The surface that the binder covers on the fructose-specific IIB component of a bacterial sugar-uptake system (PTS, from Bacillota) was a patch of exposed strand edge, flanked by helices and loops. It mixed greasy side chains with polar ones and carried both positive and negative charges. The binder was a nanobody, a single antibody domain that reaches its target mostly through three loops, CDR1 to CDR3. Every structure and every effect on binding described here was computed by a prediction model, and none was measured in a laboratory.

Target sequence: MKILAVTSCPAGVAHTFMAAEAIEKAAKNAGVAIKVETQGALGIENRIGPDDIKGAAAVVLTNDIPIRERERFNSLKIFNVSSTAMIKSAPKIIEAIEEKI

Starting nanobody sequence: QVQLVESGGGLVQPGGSLRLSCAASGFTFSDYDMNWYRQVPGQGLEWVTSIDFDGDTYYADSVKGRFTVSRDNPKSTVSLQMNSLKPEDTGVYYCMASAVTPSDEQHWGQGTQVTVSS

Modelled complex:
């Protein structure tokens, strides 16, 4: 199973990176393939492209602020979660997504 | 059924203060981050502040030092104390609940008007 994630934390760049690192690690530990894009003041990093979307079962978005270019994901099942929860509870988020797919 | 109801908006002079409240029902309040957004006329929604499920607070640079967010989990309320108000703080203020588990739903209030004008 492969999922996508996009992180954008209003608290700043460090929080955006912490959320990305947390969810990537949680997915790896659960045997779930993941690609994580970050969006912040420095722009979009590790951008999700059409080929990534084609192979993905779902995308999880932080929803504290609207992410940029959200329309890319209209063909996918979209999950929303707070960026703080992604930082603090990433393993539970991965587990919950696995149960809902 | 989930409800978020904002209150406390009004007209205030520059430099004044207002305290907004958001009453929540229909979900386990302690399992949610709570957020304040505002709609400025002619612009999109702007994030203002958040208070997460652990009680940690986060502020937009434009309000830092002037606004204070707090939550009362037993009463299922979040409050926004707004001090040193400026005309640019004018807008409709919305309360929004973000689940700490993945959800395909977001919960928004109907908003309360804040007008800062001399």
């Amino acid at each position: 199973m492969k999922i996508l994630a996009v992180t954008s934390c209003p608290a700043g760049v460090a929080h955006t990176f912490m959320a990305a690192e947390a969810i990537e690690k949680a997915a790896k530990n659960a045997g779930v393939a993941i690609k994580v894009e970050t969006q912040g003041a420095l722009g979009i990093e590790n951008r999700i492209g059409p080929d990534d979307i084609k192979g993905a079962a779902a995308v999880v978005l932080t929803n504290d602020i609207p992410i940029r270019e959200r329309e890319r994901f209209n063909s996918l099942k979209i999950f929303n979660v707070s960026s703080t929860a992604m930082i603090k509870s990433a393993p539970k988020i991965i587990e919950a997504i696995e149960e809902k797919i | 059924q989930v409800q978020l109801v904002e209150s406390g908006g009004g007209l205030v002079q520059p430099g004044g203060s207002l305290r907004l409240s958001c009453a929540a029902s229909g979900f386990t309040f302690s399992d949610y981050d709570m957020n304040w957004y505002r709609q400025v006329p002619g612009q999109g929604l702007e994030w203002v502040t958040s208070i997460d499920f652990d009680g940690d607070t986060y502020y937009a640079d434009s309000v830092k030092g002037r606004f204070t967010v707090s939550r009362d989990n037993p009463k299922s309320t979040v409050s926004l104390q707004m001090n040193s108000l400026k005309p640019e703080d004018t807008g409709v203020y919305y309360c929004m609940a973000s689940a700490v588990t993945p959800s395909d739903e977001q919960h928004w209030g109907q908003g309360t008007q804040v007008t800062v004008s001399s």

Residues were numbered sequentially along each chain. In the starting pose, the binder's CDR3 lay along the target's strand: Ala99 and Ser103 made backbone hydrogen bonds with the target's Ser82 and Asn80, while Pro102 sat among the target's Phe79, Ile93, Ala96 and Ile97. The binder's CDR2 faced the target's Thr84, Ala85 and Lys88, with Asp52, Asp54 and Asp56 all forming salt bridges to that lysine. From CDR1, Asp33 hydrogen-bonded to the target's Ser82.

## Mutant 1: Y58S and Q106H

This mutant paired Y58S in CDR2 with Q106H in CDR3. It was strongly disfavored by the calculation, so the starting design remained the best design so far. Tyr58 had packed against the target's Ala11 and His15, and Gln106 had only grazed Asn63 and Asn80. The mutant's placement was too uncertain to read new contacts. Serine has no aromatic ring to cover Ala11 and His15, which may have contributed.

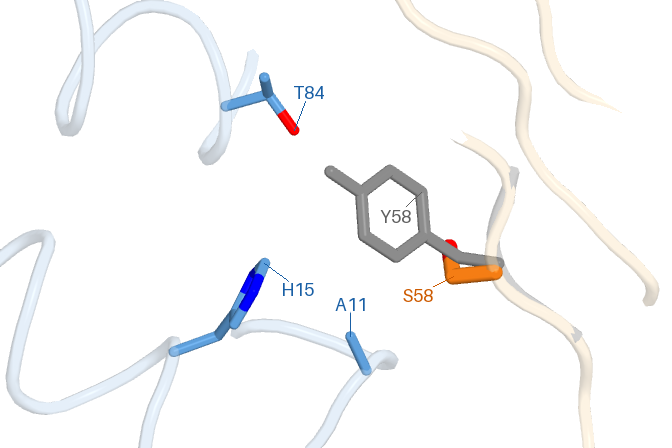
Close-up of Y58S laid onto the earlier design's pose, with the old side chain gray, the new one orange, and the target's Ala11, His15 and Thr84 blue. These views use one predicted model apiece and draw its polar contacts as dashes; the text goes by what most predictions agree on, which may be fewer bonds.

## Mutant 2: D33E and V100L

Here D33E in CDR1 was combined with V100L in CDR3. The calculation strongly disfavored the pair, and the starting design was kept. Asp33 had hydrogen-bonded to the target's Ser82, and Val100 had packed on Ala85. No trustworthy pose emerged for the mutant. Glutamate keeps the negative charge but is longer, so it may have fitted less well beside Ser82; the share owed to Leu100 could not be separated.

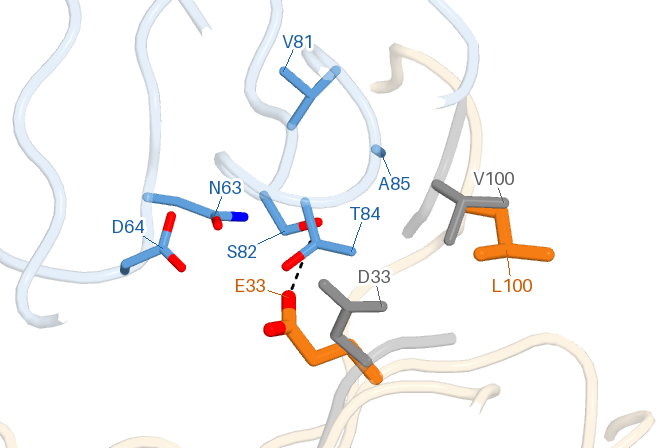
Close-up of D33E and V100L with the target's Asn63, Asp64, Val81, Ser82, Thr84 and Ala85.

## Mutant 3: D33K and F53W

The mutations were D33K in CDR1 and F53W in CDR2. Again the result was strongly disfavored by the calculation, leaving the starting design in place. Phe53 had packed on the target's Thr84, Ala85 and Lys88, next to the Ser82 contact of Asp33. The model could not place this mutant reliably. Both new side chains are bulkier than the old ones, which may have strained a close fit.

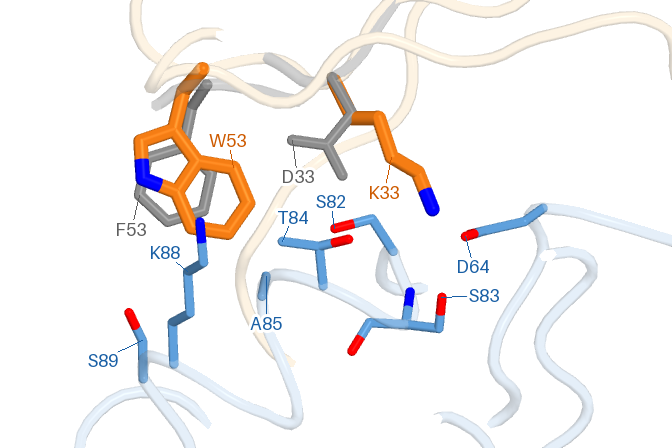
Close-up of F53W and D33K laid onto the earlier design's pose, with the target's Asp64, Ser82, Ser83, Thr84, Ala85, Lys88 and Ser89.

## Mutant 4: D33Q and F53Y

D33Q and F53Y changed the same two binder positions more gently. This mutant too was strongly disfavored by the calculation, and the starting design was carried forward. The contacts at stake were again Asp33 with the target's Ser82, and Phe53 with Thr84, Ala85 and Lys88. Their replacements had no dependable position. Glutamine is uncharged and longer than aspartate, so it was probably a poor substitute beside Ser82, though Tyr53 may have shared the blame.

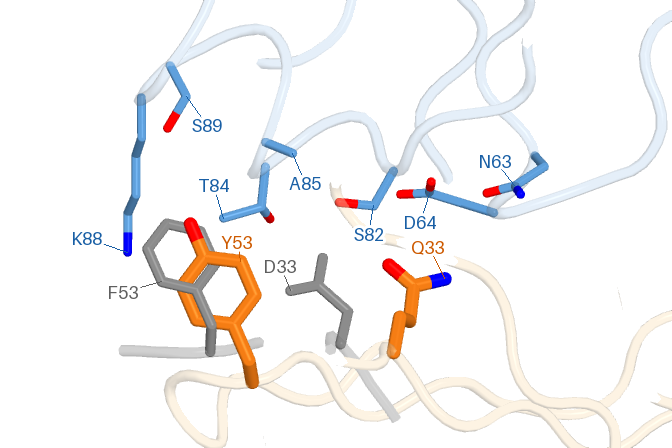
Close-up of D33Q and F53Y with the target's Asn63, Asp64, Ser82, Thr84, Ala85, Lys88 and Ser89.

## Mutant 5: A99P and V100F

Two neighbors in CDR3 changed together, A99P and V100F. The mutant was plainly disfavored by the calculation, and the starting design stood. Ala99 had paired backbone to backbone with the target's Ser82, while Val100 had packed on Ala85. The new arrangement could not be read with confidence. Proline is ill suited to backbone pairing, a likely reason for the loss, but the larger Phe100 was not tested apart from it.

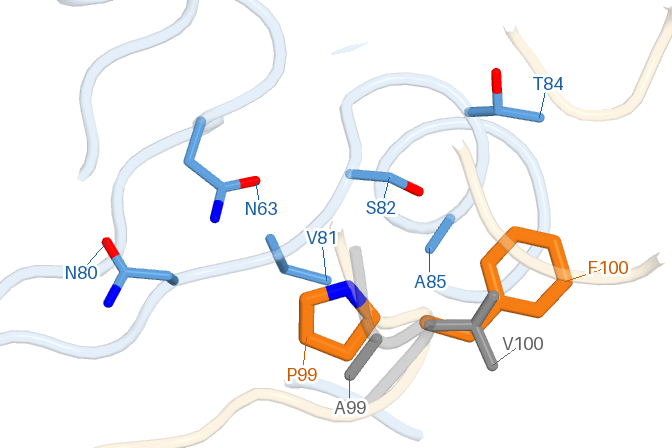
Close-up of V100F and A99P with the target's Asn63, Asn80, Val81, Ser82, Thr84 and Ala85.

## Mutant 6: F53Y and P102A

F53Y in CDR2 returned, this time alongside P102A in CDR3. It was strongly disfavored by the calculation, so nothing was carried forward. Pro102 had filled a greasy site formed by the target's Phe79, Ile93, Ala96 and Ile97, and its backbone had hydrogen-bonded to Lys100. The mutant's pose was unreliable. Alanine is smaller and would likely have filled that site less well, although Tyr53 had changed too.

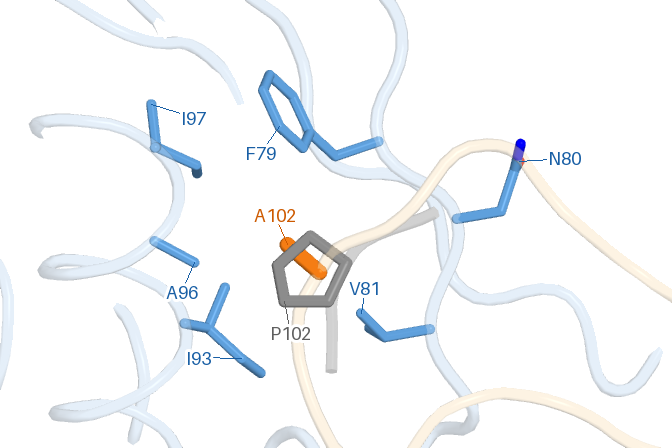
Close-up of P102A with the target's Phe79, Asn80, Val81, Ile93, Ala96 and Ile97.

## Mutant 7: Y58L and T101A

This mutant joined Y58L in CDR2 to T101A in CDR3. The calculation strongly disfavored it, and the starting design was still the best design so far. Tyr58 had covered the target's Ala11 and His15; Thr101 had made only slight contact with Asn80 and Val81. No new contacts could be assigned securely. Leucine is greasy but not aromatic, so losing the ring may have mattered more than losing polarity.

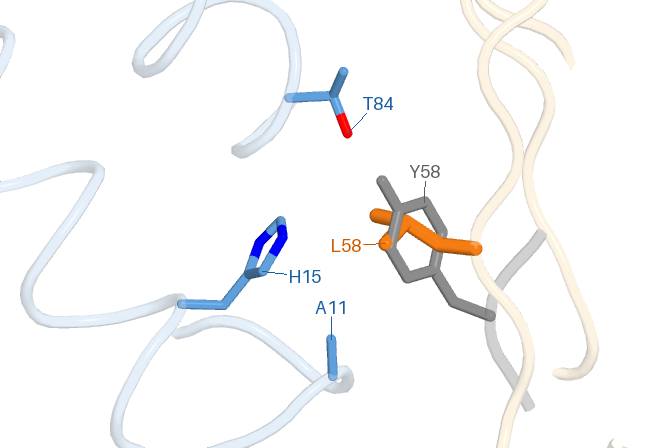
Close-up of Y58L with the target's Ala11, His15 and Thr84.

## Mutant 8: D52K and D56L

Both mutations, D52K and D56L, fell in CDR2. They were strongly disfavored by the calculation, and the starting design was retained. Asp52 and Asp56 had each formed a salt bridge with the target's Lys88, and Asp52 had also packed on Thr84. The mutant had no well-defined pose. Lysine at position 52 would bring a positive charge toward another positive charge, a plausible reason for the poor prediction.

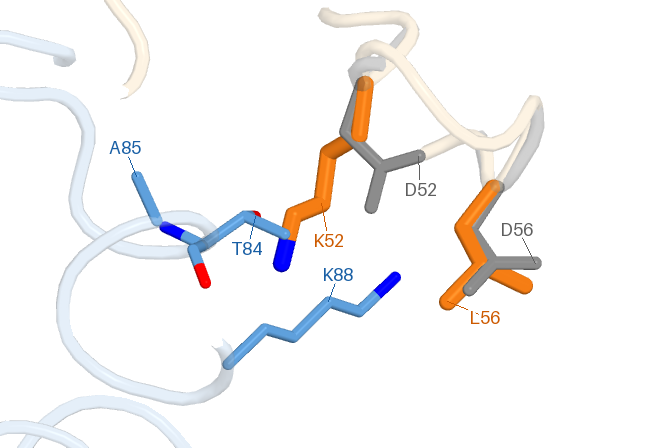
Close-up of D52K and D56L laid onto the earlier design's pose, with the target's Thr84, Ala85 and Lys88.

## Mutant 9: D52F and D104E

D52F in CDR2 was paired with D104E in CDR3. Together they were strongly favored by the calculation, and this mutant became the best design so far. Phe52 packed on the target's Cys9, Pro10 and Thr84, where Asp52 had touched Thr84 and bridged to Lys88. Glu104 packed on Lys77 and Phe79, where Asp104 had barely reached Ile78 and Asn80.

There were costs: the salt bridges from Asp54 and Asp56 to Lys88 were no longer seen, and the binder's Asp33 sat near the like-charged Asp64. An aromatic side chain probably suited the surface around Pro10 better than a charged one, but the two mutations were not tested apart.

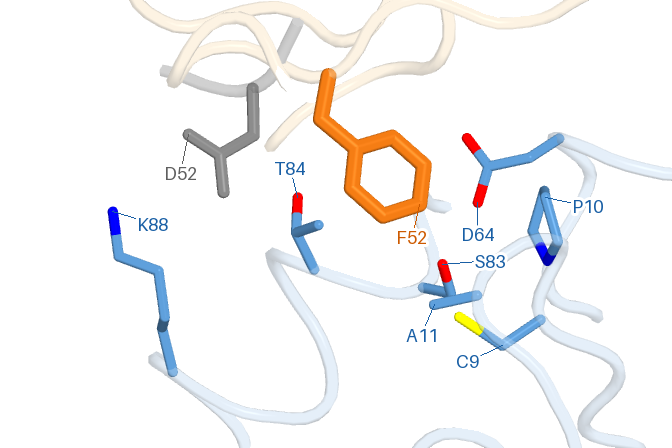
Close-up of D52F with the target's Cys9, Pro10, Ala11, Asp64, Ser83, Thr84 and Lys88.

## Mutant 10: S30R and V100I

S30R in CDR1 and V100I in CDR3 were added to that design. The mutant was favored by the calculation, a plain gain, and both mutations were carried forward. Residue 30 had no steady contact with the target before or after. Ile100 packed on the target's Ala85, which Val100 had only brushed along with Val81, and the binder's Ser98 gained a hydrogen bond to Asn63. The slightly larger greasy side chain may have helped, though a contribution from Arg30 was not ruled out.

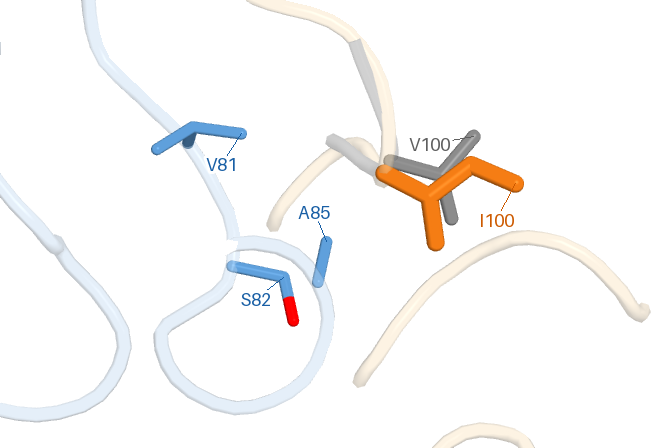
Close-up of V100I with the target's Val81, Ser82 and Ala85.

## Mutant 11: F52Y and D54Q

The CDR2 mutations F52Y and D54Q came next. They were strongly disfavored by the calculation, and the design with Phe52 and Asp54 was kept. In it, Phe52 packed on the target's Pro10 and Thr84, and Asp54 once more formed a salt bridge with Lys88. The mutant could not be positioned with confidence. Glutamine has no charge to pair with Lys88, which may explain part of the drop; the effect of Tyr52 remained unresolved.

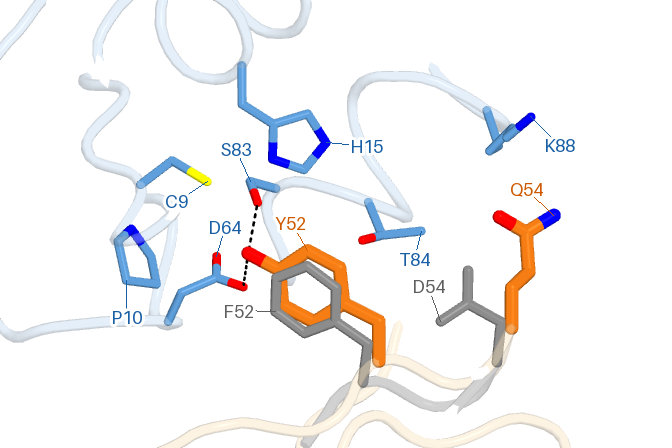
Close-up of F52Y and D54Q with the target's Cys9, Pro10, His15, Asp64, Ser83, Thr84 and Lys88.

## Mutant 12: F52I and Y58R

F52I and Y58R altered two CDR2 residues that both packed on the target's Pro10. The calculation strongly disfavored the mutant, so the earlier design was retained. This pose was readable. Ile52 still packed on Thr84 but lost Pro10, while Arg58 gave up Pro10 and Ala11 for a hydrogen bond to Thr84. The binder's Tyr37 also shifted, losing its hydrogen bond to the backbone of Asn63 and its packing on Pro66, and settling on Asp64 and Ile65. Losing two aromatic rings near Pro10 was the likeliest weakness.

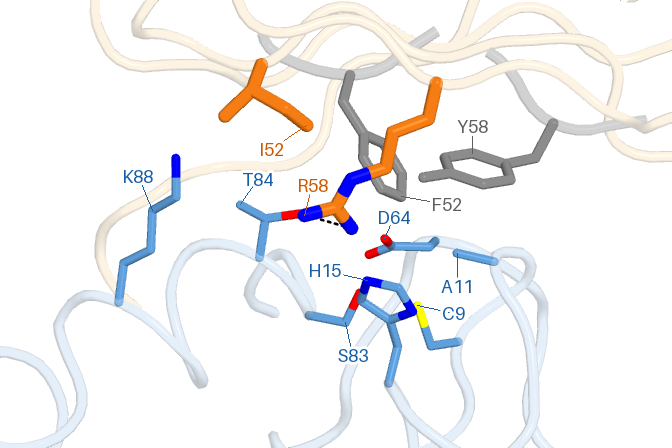
Close-up of F52I and Y58R with the target's Cys9, Ala11, His15, Asp64, Ser83, Thr84 and Lys88.

## Mutant 13: P102I and S103I

In CDR3, P102I and S103I were made side by side. The result was strongly disfavored by the calculation, and neither was kept. Pro102 had packed on the target's Phe79, Ile93, Ala96 and Ile97, and the backbone of Ser103 had hydrogen-bonded with Asn80. The mutant gave no reliable view of what replaced them. Isoleucine is itself greasy, and the Ser103 bonds did not use its side chain, so the old contacts alone did not explain the result.

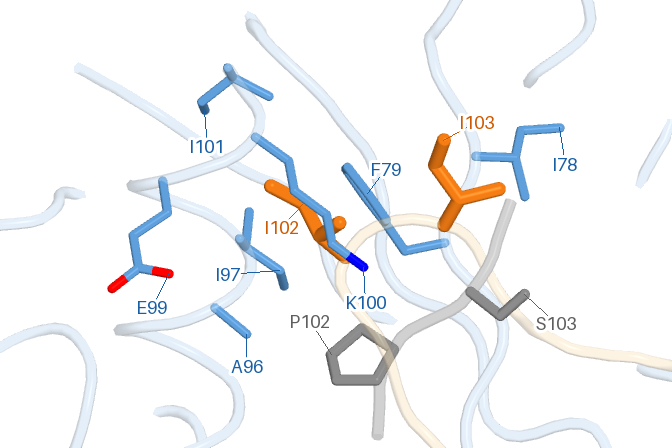
Close-up of P102I and S103I laid onto the earlier design's pose, with the target's Ile78, Phe79, Ala96, Ile97, Glu99, Lys100 and Ile101.

## Mutant 14: F52A and D54A

F52A and D54A trimmed two CDR2 side chains at once. The mutant was strongly disfavored by the calculation, and the best design so far did not change. Phe52 had packed on the target's Pro10 and Thr84, and Asp54 had bridged to Lys88. The altered loop had no confident placement. Alanine offers neither an aromatic surface nor a charge, so both contacts were probably weakened.

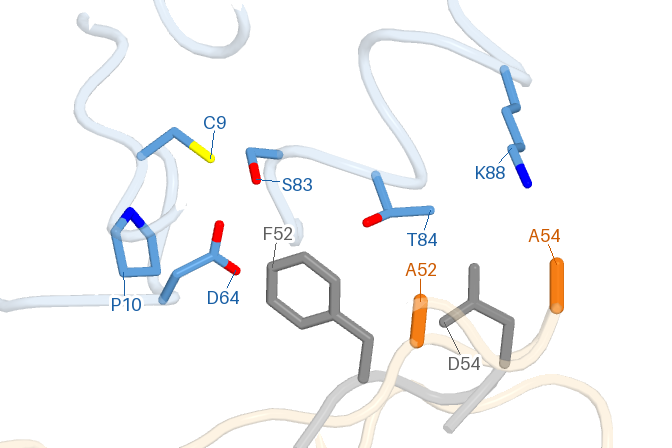
Close-up of F52A and D54A with the target's Cys9, Pro10, Asp64, Ser83, Thr84 and Lys88.

## Mutant 15: Y58M and A99F

Y58M in CDR2 was combined with A99F in CDR3. Once more the calculation strongly disfavored the mutant, and it was set aside. Tyr58 had packed on the target's Pro10 and Ala11, and Ala99 had paired through its backbone with Ser82. Neither new contact could be determined. Methionine is greasy but lacks an aromatic ring, which may have cost packing; how much the bulk of Phe99 mattered was unclear.

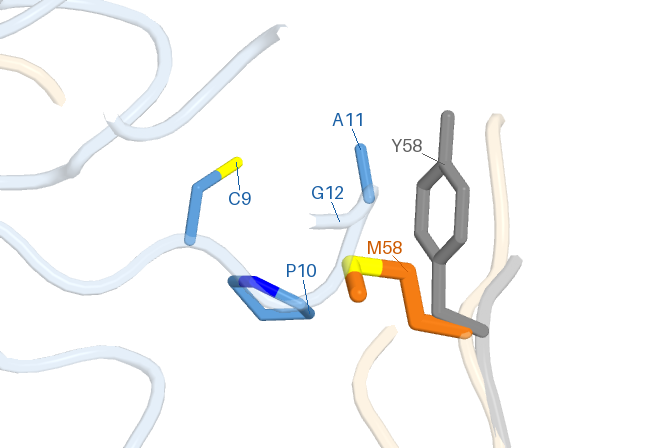
Close-up of Y58M laid onto the earlier design's pose, with the target's Cys9, Pro10, Ala11 and Gly12.

## Mutant 16: T101S and P102A

T101S and P102A changed adjacent CDR3 residues. They were strongly disfavored by the calculation, and the best design so far was left intact. Thr101 had only skimmed the target's Asn80 and Val81, whereas Pro102 had packed on Phe79, Ile93, Ala96 and Ile97. The mutant's pose was not dependable. The smaller alanine probably left the greasy site underfilled, as may also have happened when P102A accompanied F53Y.

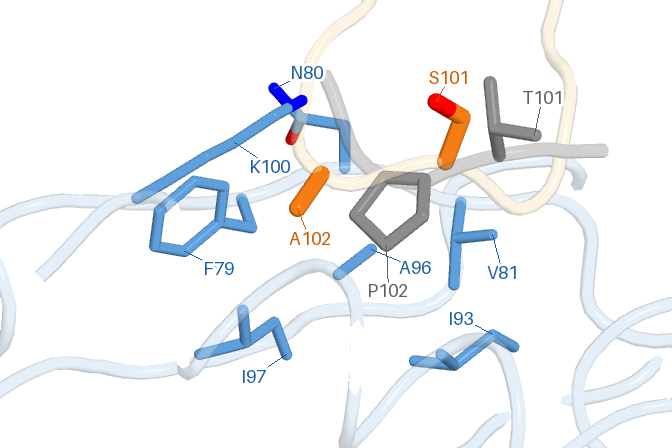
Close-up of P102A and T101S laid onto the earlier design's pose, with the target's Phe79, Asn80, Val81, Ile93, Ala96, Ile97 and Lys100.

## The final design

The overall best was the mutant carrying D52F, D104E, S30R and V100I, strongly favored by the calculation over the starting design.

Final nanobody sequence: QVQLVESGGGLVQPGGSLRLSCAASGFTFRDYDMNWYRQVPGQGLEWVTSIFFDGDTYYADSVKGRFTVSRDNPKSTVSLQMNSLKPEDTGVYYCMASAITPSEEQHWGQGTQVTVSS

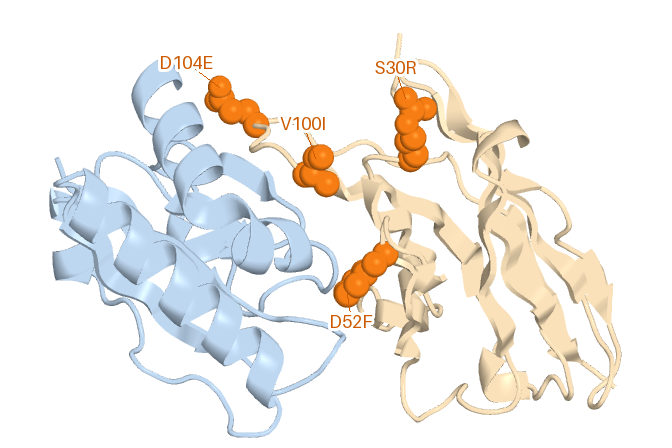
The whole final complex, with the target pale blue, the binder pale orange, and the side chains that differ from the start shown as orange spheres.

## What this target wants from a binder

The predictions favored an aromatic side chain at binder position 52, against the target's Pro10 and Thr84. Phenylalanine did well there, while lysine, tyrosine, isoleucine and alanine appeared only in disfavored pairs. Tyr58 was best left alone beside Pro10 and Ala11: serine, leucine, arginine and methionine all came in losing combinations.

Near the target's Lys88, the predictions favored keeping Asp54 for its negative charge, although its two replacements were always tested with a change at position 52. Phe53 and Asp33 also looked worth keeping, since every substitution tried at either came in a disfavored pair.

Along the strand, the modelled interface relied on CDR3 backbone pairing with Ser82 and Asn80, and on Pro102 in the greasy site around Phe79 and Ile97. Proline or phenylalanine at position 99, and alanine or isoleucine at 102, were best avoided. A compact greasy residue suited position 100, with isoleucine preferred in its pairing, and glutamate at 104 came with the largest gain. Because every mutant carried two mutations, these remained predicted preferences for combinations, not proven effects of single residues.